This site on the target poses a mixed chemical problem. Much of it is a strand-built face rich in greasy side chains: Phe47, Met49, Phe71, Phe76, Phe94, Leu118, Met120, Val126 and Ile128, with Trp149 on a neighbouring loop. Set among them are polar and charged groups, including Glu46, Lys67, His69, Gln95 and Lys99. A binder has to cover the hydrophobic surface without stranding charge on it, and answer the polar groups where they occur.

The target is a lipocalin-like domain-containing protein from Bacteroidota; the sequence may be one domain of it.

Target sequence: MEMKFKTTGLRTLLLLVASFITFASTAQDLSGNWKLNTSKSKLNAEFSMAPGEVIITHNGNNLTVEKHHDFQGQAFTSKDNFTLDGKECINEGFQGTKKKSTANWSDDKKVLTIKSSLDMGDGGLVTITETLTLESGILTMVSAASSNWGDFSETQVFEKK

The starting binder is a 67-residue minibinder with three helices. Its middle helix supplies many of the contacts, flanked by the first and third.

Starting binder: SSSSEALRSILALLKYFYASGKIEGSTIVALMVFLDDVFSNVSDEDREIVEEIEDLYRELLERTRRR

In silico complex, binder last:
Amino acid sequence: MEMKFKTTGLRTLLLLVASFITFASTAQDLSGNWKLNTSKSKLNAEFSMAPGEVIITHNGNNLTVEKHHDFQGQAFTSKDNFTLDGKECINEGFQGTKKKSTANWSDDKKVLTIKSSLDMGDGGLVTITETLTLESGILTMVSAASSNWGDFSETQVFEKK
Amino acid sequence: SSSSEALRSILALLKYFYASGKIEGSTIVALMVFLDDVFSNVSDEDREIVEEIEDLYRELLERTRRR
């Protein structure tokens, strides 16, 4: 004896469920010219490594982070490129050494984590974790580093320029 | 050039830390990250002062590591 299902109700339910899948979490667009707000930041008192400006180009799976430092009136810039898929990215570091990084979104796509390593060539390794969060037009970067010489953390708050 | 003046100022800062004999480990690491950014794009004319900075920074690392 075969049982037959009424398909009309099931089709209607599937269509209604499909219409409620509209706002799946999407990665935020981090692009912009971001200026450091020192008064809102928590910077290392003895010496801060925070850039005064960060220019981010975010295009799909590709991220370029250009950091602008001002040291006694002179600008210095760096430019790092990442893919946002956890695959190893290589950028030039200190003295042309290779800076190895991975970049991953959190499950909810609200936090981007970039993990980098700097090999100093003298048996010293510095690991760096940068987390980027965009909320209400404010870009917050938490930069934390670990090494045999000590640990470092700053909260760098940037506003759109 | 103004970049040479800024690099000499960085060197003077490192000389200050080296002579004081007291530098926090967090500052050592912050300097590393800062110098990595600053030296990612250095002109050939500045190579000599950059090498002097690097040599002094490595001396600072060695002193701090041995404590």
């Amino acid at each position: 004896m075969e049982m037959k299902f009424k398909t009309t109700g099931l089709r209607t339910l599937l269509l209604l469920v499909a219409s409620f899948i509209t706002f799946a979490s999407t990665a935020q667009d981090l692009s912009g010219n971001w200026k450091l707000n020192t008064s809102k930041s928590k910077l290392n008192a003895e010496f801060s490594m925070a850039p005064g400006e960060v220019i981010i180009t975010h295009n799909g799976n590709n991220l370029t982070v250009e950091k602008h430092h001002d040291f006694q009136g002179q600008a210095f810039t760096s430019k790092d490129n990442f893919t946002l898929d956890g695959k190893e990215c290589i950028n030039e570091g200190f003295q042309g050494t290779k800076k190895k990084s991975t970049a991953n979104w959190s499950d909810d796509k609200k936090v981007l984590t970039i993990k980098s390593s700097l090999d100093m060539g003298d048996g010293g390794l510095v690991t760096i974790t940068e987390t980027l969060t965009l909320e209400s037009g404010i870009l917050t970067m938490v930069s934390a580093a670990s090494s045999n010489w000590g640990d470092f953390s700053e909260t760098q708050v940037f506003e759109k320029k | 050039s103004s970049s040479s003046e800024a690099l000499r100022s960085i060197l003077a800062l490192l000389k200050y830390f080296y002579a004081s004999g007291k530098i926090e480990g967090s500052t050592i690491v912050a300097l590393m990250v800062f110098l990595d950014d600053v030296f990612s794009n250095v002109s050939d004319e500045d190579r000599e002062i950059v090498e002097e900075i690097e040599d002094l920074y490595r001396e600072l690392l060695e002193r701090t590591r041995r404590r």

Nothing here was measured at the bench: the structures and the binding outcomes alike are a prediction model's output. Each candidate was compared with the template, meaning the best design so far.

### Candidate 1: E24K and V29H

Predicted binding was evaluated for E24K together with V29H, which hurt binding. In the template, the binder's Glu24 sat near the target's Glu46, an unfavourable pairing of like charges, while Val29 lay against Ala145, Gly150 and Phe152. Lys24 removed the clash but made only slight contact with Glu46, and His29 kept only Ala145. The likelier cost is the swap of a greasy side chain for a more polar one, though the pair was not separated. The template stayed unchanged.

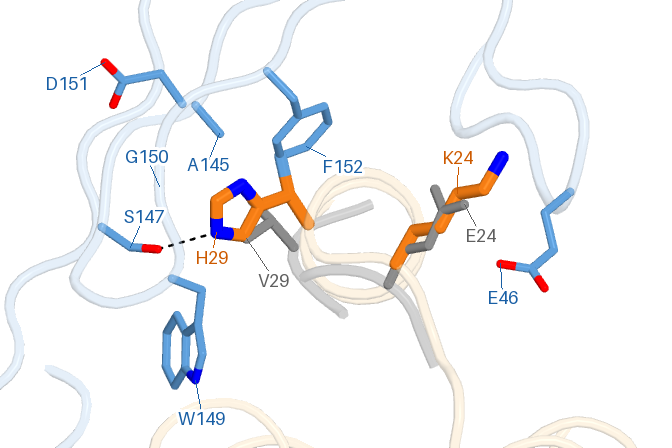
E24K and V29H, with the old side chains in gray, the new ones in orange and target residues including Glu46, Ala145 and Phe152 in blue. These views use one predicted model apiece and draw its polar contacts as dashes; the discussion ignores those that don't recur across predictions.

### Candidate 2: S9M

The modeled complex suggested that S9M, versus the template, did not change binding to the target. Ser9, on the first helix, touched Phe71 and hydrogen-bonded to Gln72. Met9 covered both residues but gave up the hydrogen bond. Extra hydrophobic contact may have offset the lost polar one. The mutation was not carried forward.

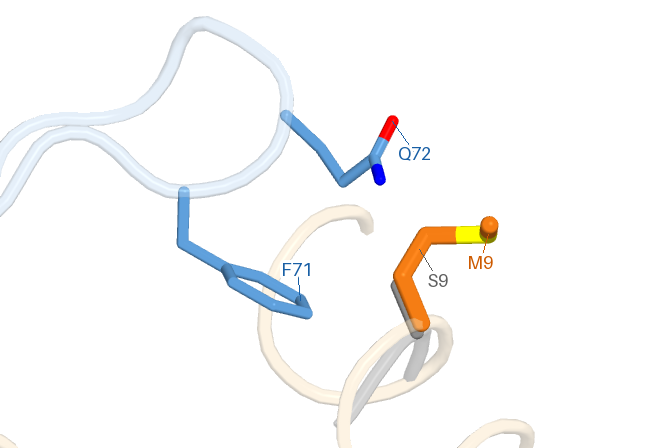
S9M beside the target's Phe71 and Gln72.

### Candidate 3: A30G and D36N

Given A30G and D36N, the model expected binding that was diminished. Ala30 had rested on Met49 and Phe152, and Gly30 made only faint contact there. Asp36 had paired its charge with the target's Lys99 and hydrogen-bonded to the backbone of Phe94. Asn36 kept the hydrogen bond but, being neutral, lost the salt bridge. That loss is a plausible cause, but this candidate alone could not apportion blame. The template stood.

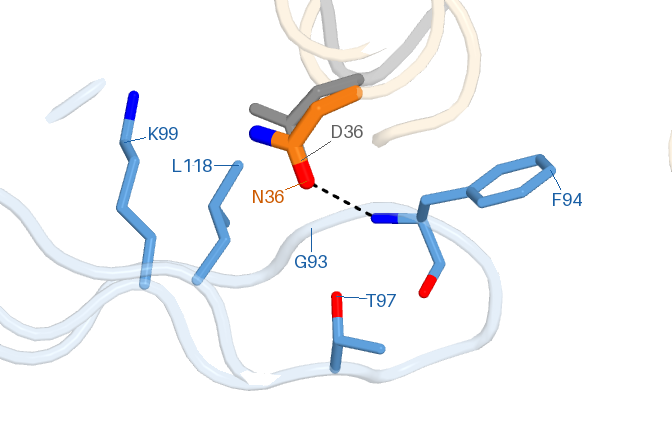
D36N near the target's Phe94, Lys99 and Leu118.

### Candidate 4: V38R

As a result of V38R, predicted affinity decreased by a large margin. Val38, on the middle helix, had sat against the target's Phe76. With arginine there, the model could not place the residue with confidence, so the new contacts cannot be read. A long, charged side chain probably suits this hydrophobic spot poorly. The template was kept.

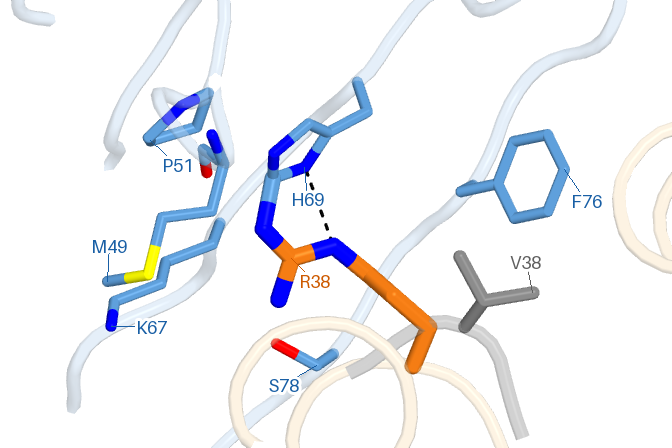
V38R in the region of the target's Met49, Lys67, His69 and Phe76.

### Candidate 5: L13I and I28M

Per the model, L13I combined with I28M probably impaired recognition of the target. Leu13 had touched both Phe47 and Phe71; Ile13 held only Phe71. Met28 stayed on Trp149, as Ile28 had. Arg58, unmutated, also lost its hydrogen bond to Gln95. The altered shape at position 13 may have mattered, since all the side chains involved are hydrophobic, but the two mutations were not tested apart. Neither was adopted.

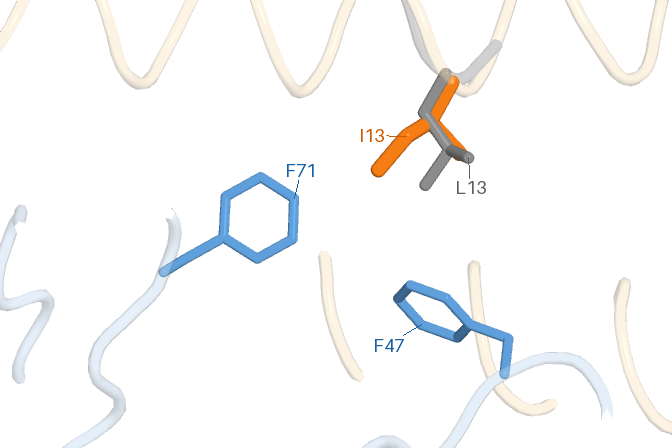
L13I facing the target's Phe47 and Phe71.

### Candidate 6: D36E and D37M

Predicted binding was evaluated for D36E with D37M, which hurt binding. Asp36 had bridged to Lys99 and hydrogen-bonded to Phe94's backbone; Glu36 kept the negative charge but not the salt bridge. Asp37 had hydrogen-bonded to His69, whereas Met37's side chain could not, leaving only a backbone hydrogen bond to Lys99. Lost polar pairing is a reasonable inference, with the share of each mutation unknown. The template did not move.

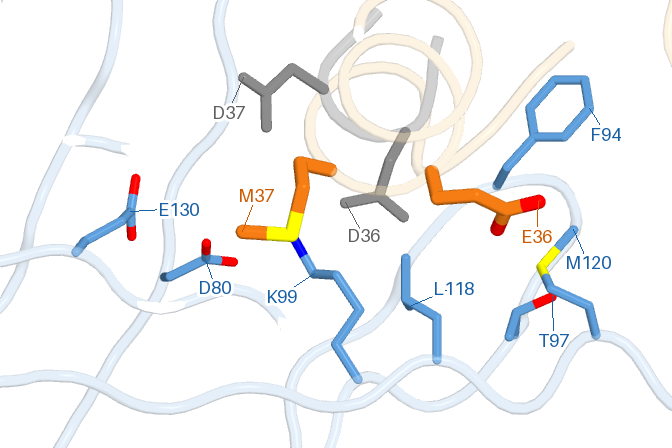
D36E and D37M near the target's Phe94, Lys99 and Leu118.

### Candidate 7: R58L

The modeled complex suggested that R58L, versus the template, left binding to the target about the same. Arg58, on the third helix, had hydrogen-bonded to Gln95 and to the backbone of Met120. Leu58 lost both and only grazed Gln95. Those polar contacts may therefore have contributed little on balance. Arginine stayed in the template.

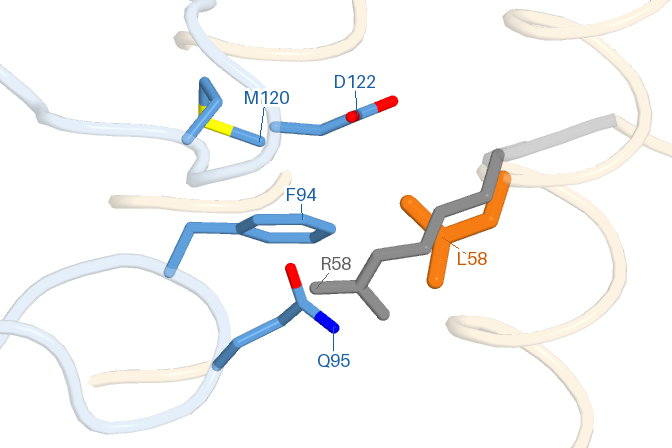
R58L near the target's Phe94, Gln95 and Met120.

### Candidate 8: S3D

Given S3D, the model expected binding that was diminished. Ser3, near the start of the first helix, had made only slight contact with Gln74, and Asp3 made no lasting contact with the target. Elsewhere Met32 reached Trp149 and Asp37 gained a salt bridge with Lys67, which would not suggest a loss. The contacts do not explain this result. Serine was retained.

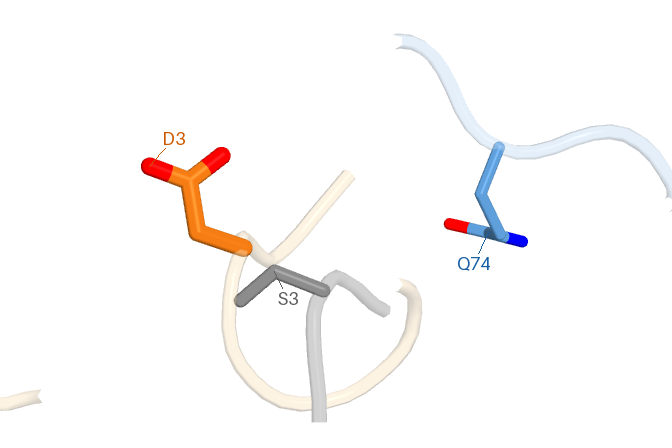
S3D near the target's Gln74.

### Candidate 9: E5L and F39L

As a result of E5L and F39L together, predicted affinity increased. Glu5 had made no stable contact with the target; Leu5 settled against Gln74. Leu39 kept the contact with Phe94 that Phe39 had made, using a smaller side chain, and Val38 added contact with His69. More hydrophobic cover from the first helix may have helped, but neither mutation can claim the gain alone. Both entered the template.

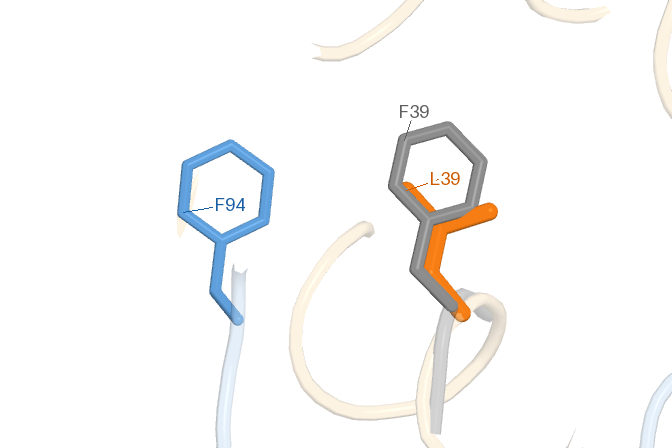
F39L against the target's Phe94.

### Candidate 10: L35E

Per the model, L35E probably impaired recognition of the target, and severely. Leu35 sat on Phe94 from the middle helix. Glu35 still touched that ring, but it set a charge against an aromatic surface, a likely penalty. On the first helix, Ala6 lost Gln74, while Leu7 and Ile10 lost Phe76. The template kept leucine.

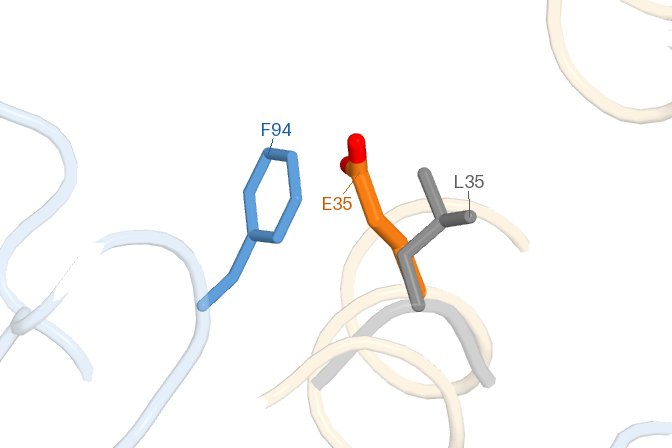
L35E at the target's Phe94.

### Candidate 11: A30Y

Predicted binding was evaluated for A30Y, which hurt binding. Ala30 made only light contact with Phe47, Met49 and Phe152. Tyr30 reached all three more fully, added Glu154, and hydrogen-bonded to Met49's backbone. Yet Ser9 and Leu13 lost Phe71, and Ile10 lost Phe76. The bulky ring may have cost the first helix its fit, outweighing the local gains. Alanine remained.

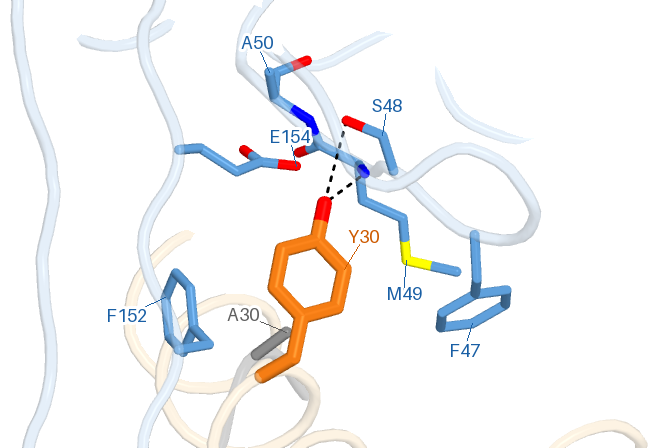
A30Y among the target's Phe47, Met49, Phe152 and Glu154.

### Candidate 12: M32L

The modeled complex suggested that M32L, versus the template, tightened binding to the target by a large margin. Met32 had covered Leu118, Met120 and Val126; Leu32 held all three and added Phe94. Leucine's more compact, less flexible side chain may suit this hydrophobic pocket better. Ser3's backbone also hydrogen-bonded to Gln74, and Arg66 hydrogen-bonded to Asp122's backbone, while Leu13 lost Phe71 and Phe17 lost Glu46. As a single mutation, M32L owned the whole effect, and it joined E5L and F39L in the template.

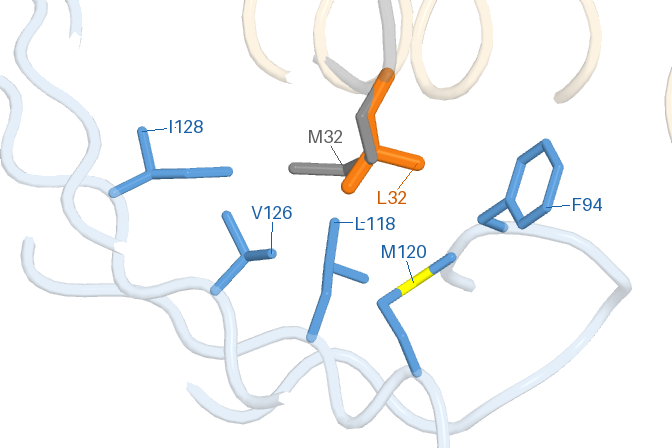
M32L among the target's Phe94, Leu118, Met120 and Val126.

### Candidate 13: F34L and V38G

Given F34L and V38G, the model expected binding that was greatly diminished. Phe34 had spanned Phe47, Met49, His69 and Phe71; Leu34 lost Met49 but touched Phe76. Val38 had covered His69 and Phe76, where Gly38 offered only faint contact. Loss of hydrophobic bulk fits the drop, though the two positions cannot be separated. The template was untouched.

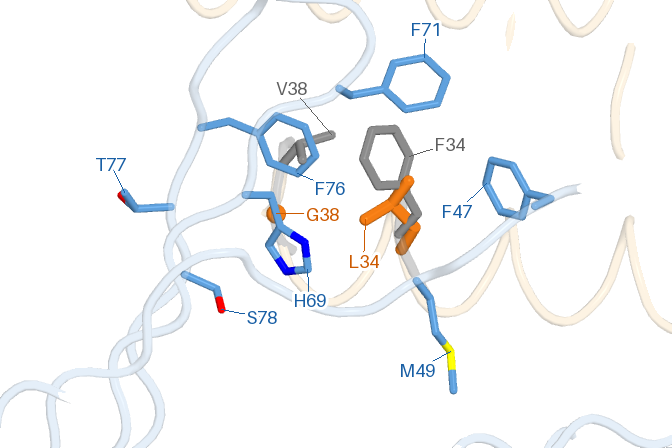
F34L and V38G near the target's Phe47, Met49, His69, Phe71 and Phe76.

### Candidate 14: A30G

As a result of A30G, predicted affinity held about level. Ala30 had rested on Phe47, while Gly30 made only light contact with Phe47, Met49 and Phe152. A single methyl group is little to lose, which may be why the change was tolerated. This makes D36N the likelier culprit in the earlier pairing with A30G, though that was tested on an older template. Alanine stayed.

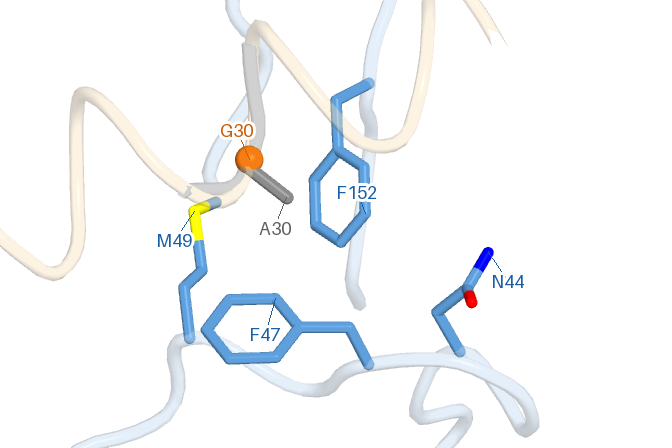
A30G near the target's Phe47, Met49 and Phe152.

### Candidate 15: L35A and L39F

Per the model, L35A with L39F probably impaired recognition of the target, again by a wide margin. Ala35 still touched Phe94, but with much less side chain than Leu35. Phe39 contacted Phe76 and Phe94, where Leu39 had only grazed Phe94. Meanwhile Leu32 lost Phe94 and Leu7 lost Phe76. Reduced bulk at 35, added bulk at 39, or both could be responsible. The template kept its two leucines.

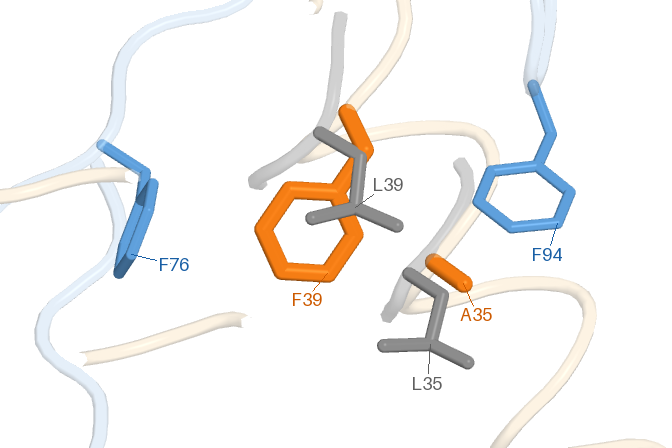
L35A and L39F near the target's Phe76 and Phe94.

### Candidate 16: S2H and T27N

Predicted binding was evaluated for S2H together with T27N, which hurt binding. Ser2 had only brushed Gln74, and His2 found no lasting contact. Thr27 had hydrogen-bonded to Glu46; Asn27 lost that bond despite being polar too. Arg67, unmutated, also lost its salt bridge with Asp151 and its hydrogen bonds to Ser147 and Asn148. The lost polar contacts fit the decline, but it cannot be assigned to either mutation. Neither was kept.

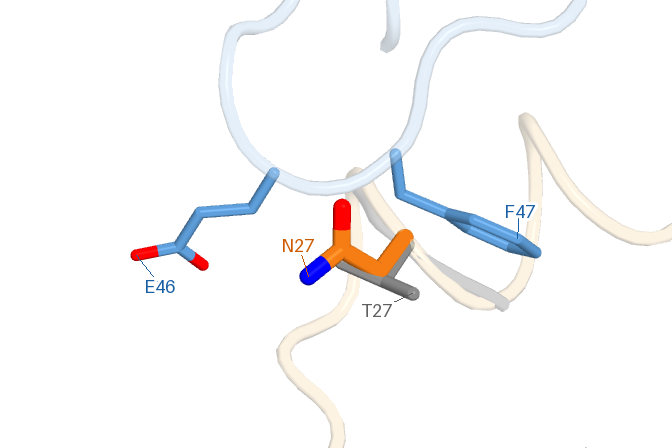
T27N beside the target's Glu46 and Phe47.

### Candidate 17: L31A and F34I

The modeled complex suggested that L31A with F34I, versus the template, loosened binding to the target markedly. Leu31 had touched Phe47, and Phe34 had covered Phe47, Met49, His69 and Phe71. Neither replacement could be placed reliably, so their contacts are unknown. Both mutations removed hydrophobic size, and Phe34 also lost its aromatic ring, a plausible but unseparated cause. The template remained.

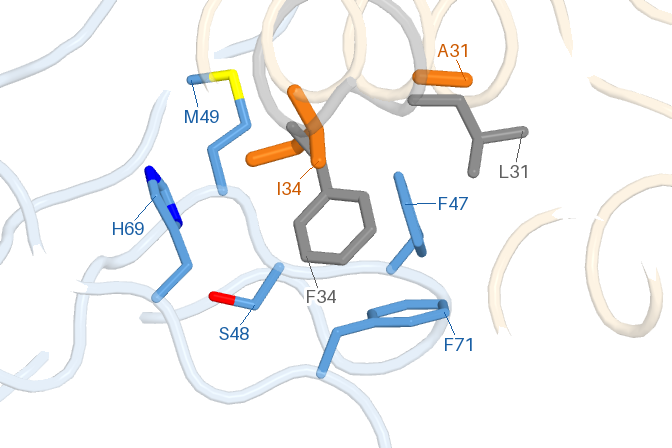
L31A and F34I near the target's Phe47, Met49, His69 and Phe71.

### Candidate 18: D37E and R65K

Given D37E and R65K, the model expected binding that was essentially unaltered. Glu37 kept the hydrogen bond to His69 and formed a salt bridge with Lys67, but also came near the target's Glu130, which shares its charge. Those effects may have roughly cancelled. Lys65, like Arg65, only skimmed Asn148 and Trp149. The template was not replaced.

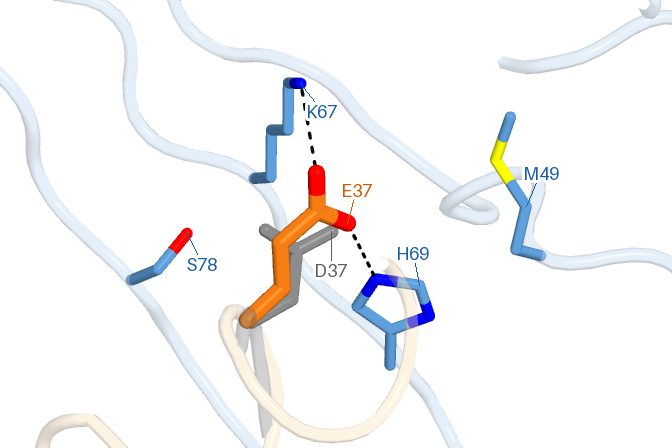
D37E near the target's Lys67 and His69.

### The best design and what this site wants

The overall best was the starting binder with E5L, F39L and M32L, predicted to bind far better than the start.

Final binder: SSSSLALRSILALLKYFYASGKIEGSTIVALLVFLDDVLSNVSDEDREIVEEIEDLYRELLERTRRR

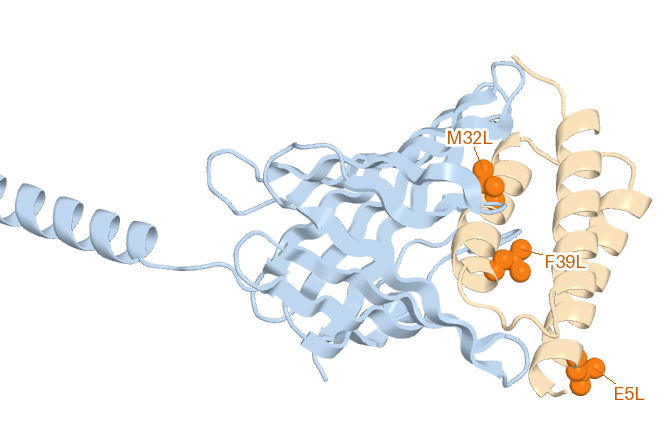
The whole final complex, with the target in pale blue, the binder in pale orange and the side chains changed from the start as orange spheres.

The predictions favor a middle helix that presents a hydrophobic face. Position 32 gives the clearest lesson: leucine beat methionine over Phe94, Leu118, Met120 and Val126. Position 35 wants leucine on Phe94; glutamate was strongly disfavored, and alanine also fared badly, though alongside L39F. Position 38 wants a modest hydrophobic side chain such as valine near His69 and Phe76. Arginine failed there alone, and glycine failed in company with F34L. At position 34, phenylalanine is the safest choice over Phe47, Met49, His69 and Phe71, since leucine and isoleucine appeared only in poorly predicted pairs.

Small is best at position 30: alanine and glycine were about equal, while tyrosine was worse. Leucine at positions 5 and 39 is favored as a pair, without proof that each helps.

Polar groups need matching partners. Aspartate at 36 suits Lys99 and the backbone of Phe94; both alternatives did worse, though each came with another mutation. Position 37 should probably keep an acid facing His69 and Lys67, where glutamate was tolerated. Threonine at 27, bonded to Glu46, is worth keeping, with less certainty.

Positions 9 and 58 look more forgiving, since S9M and R58L changed little. Above all, avoid placing charge against Phe94 or Phe76, trimming the middle helix's large hydrophobic side chains, or crowding position 30.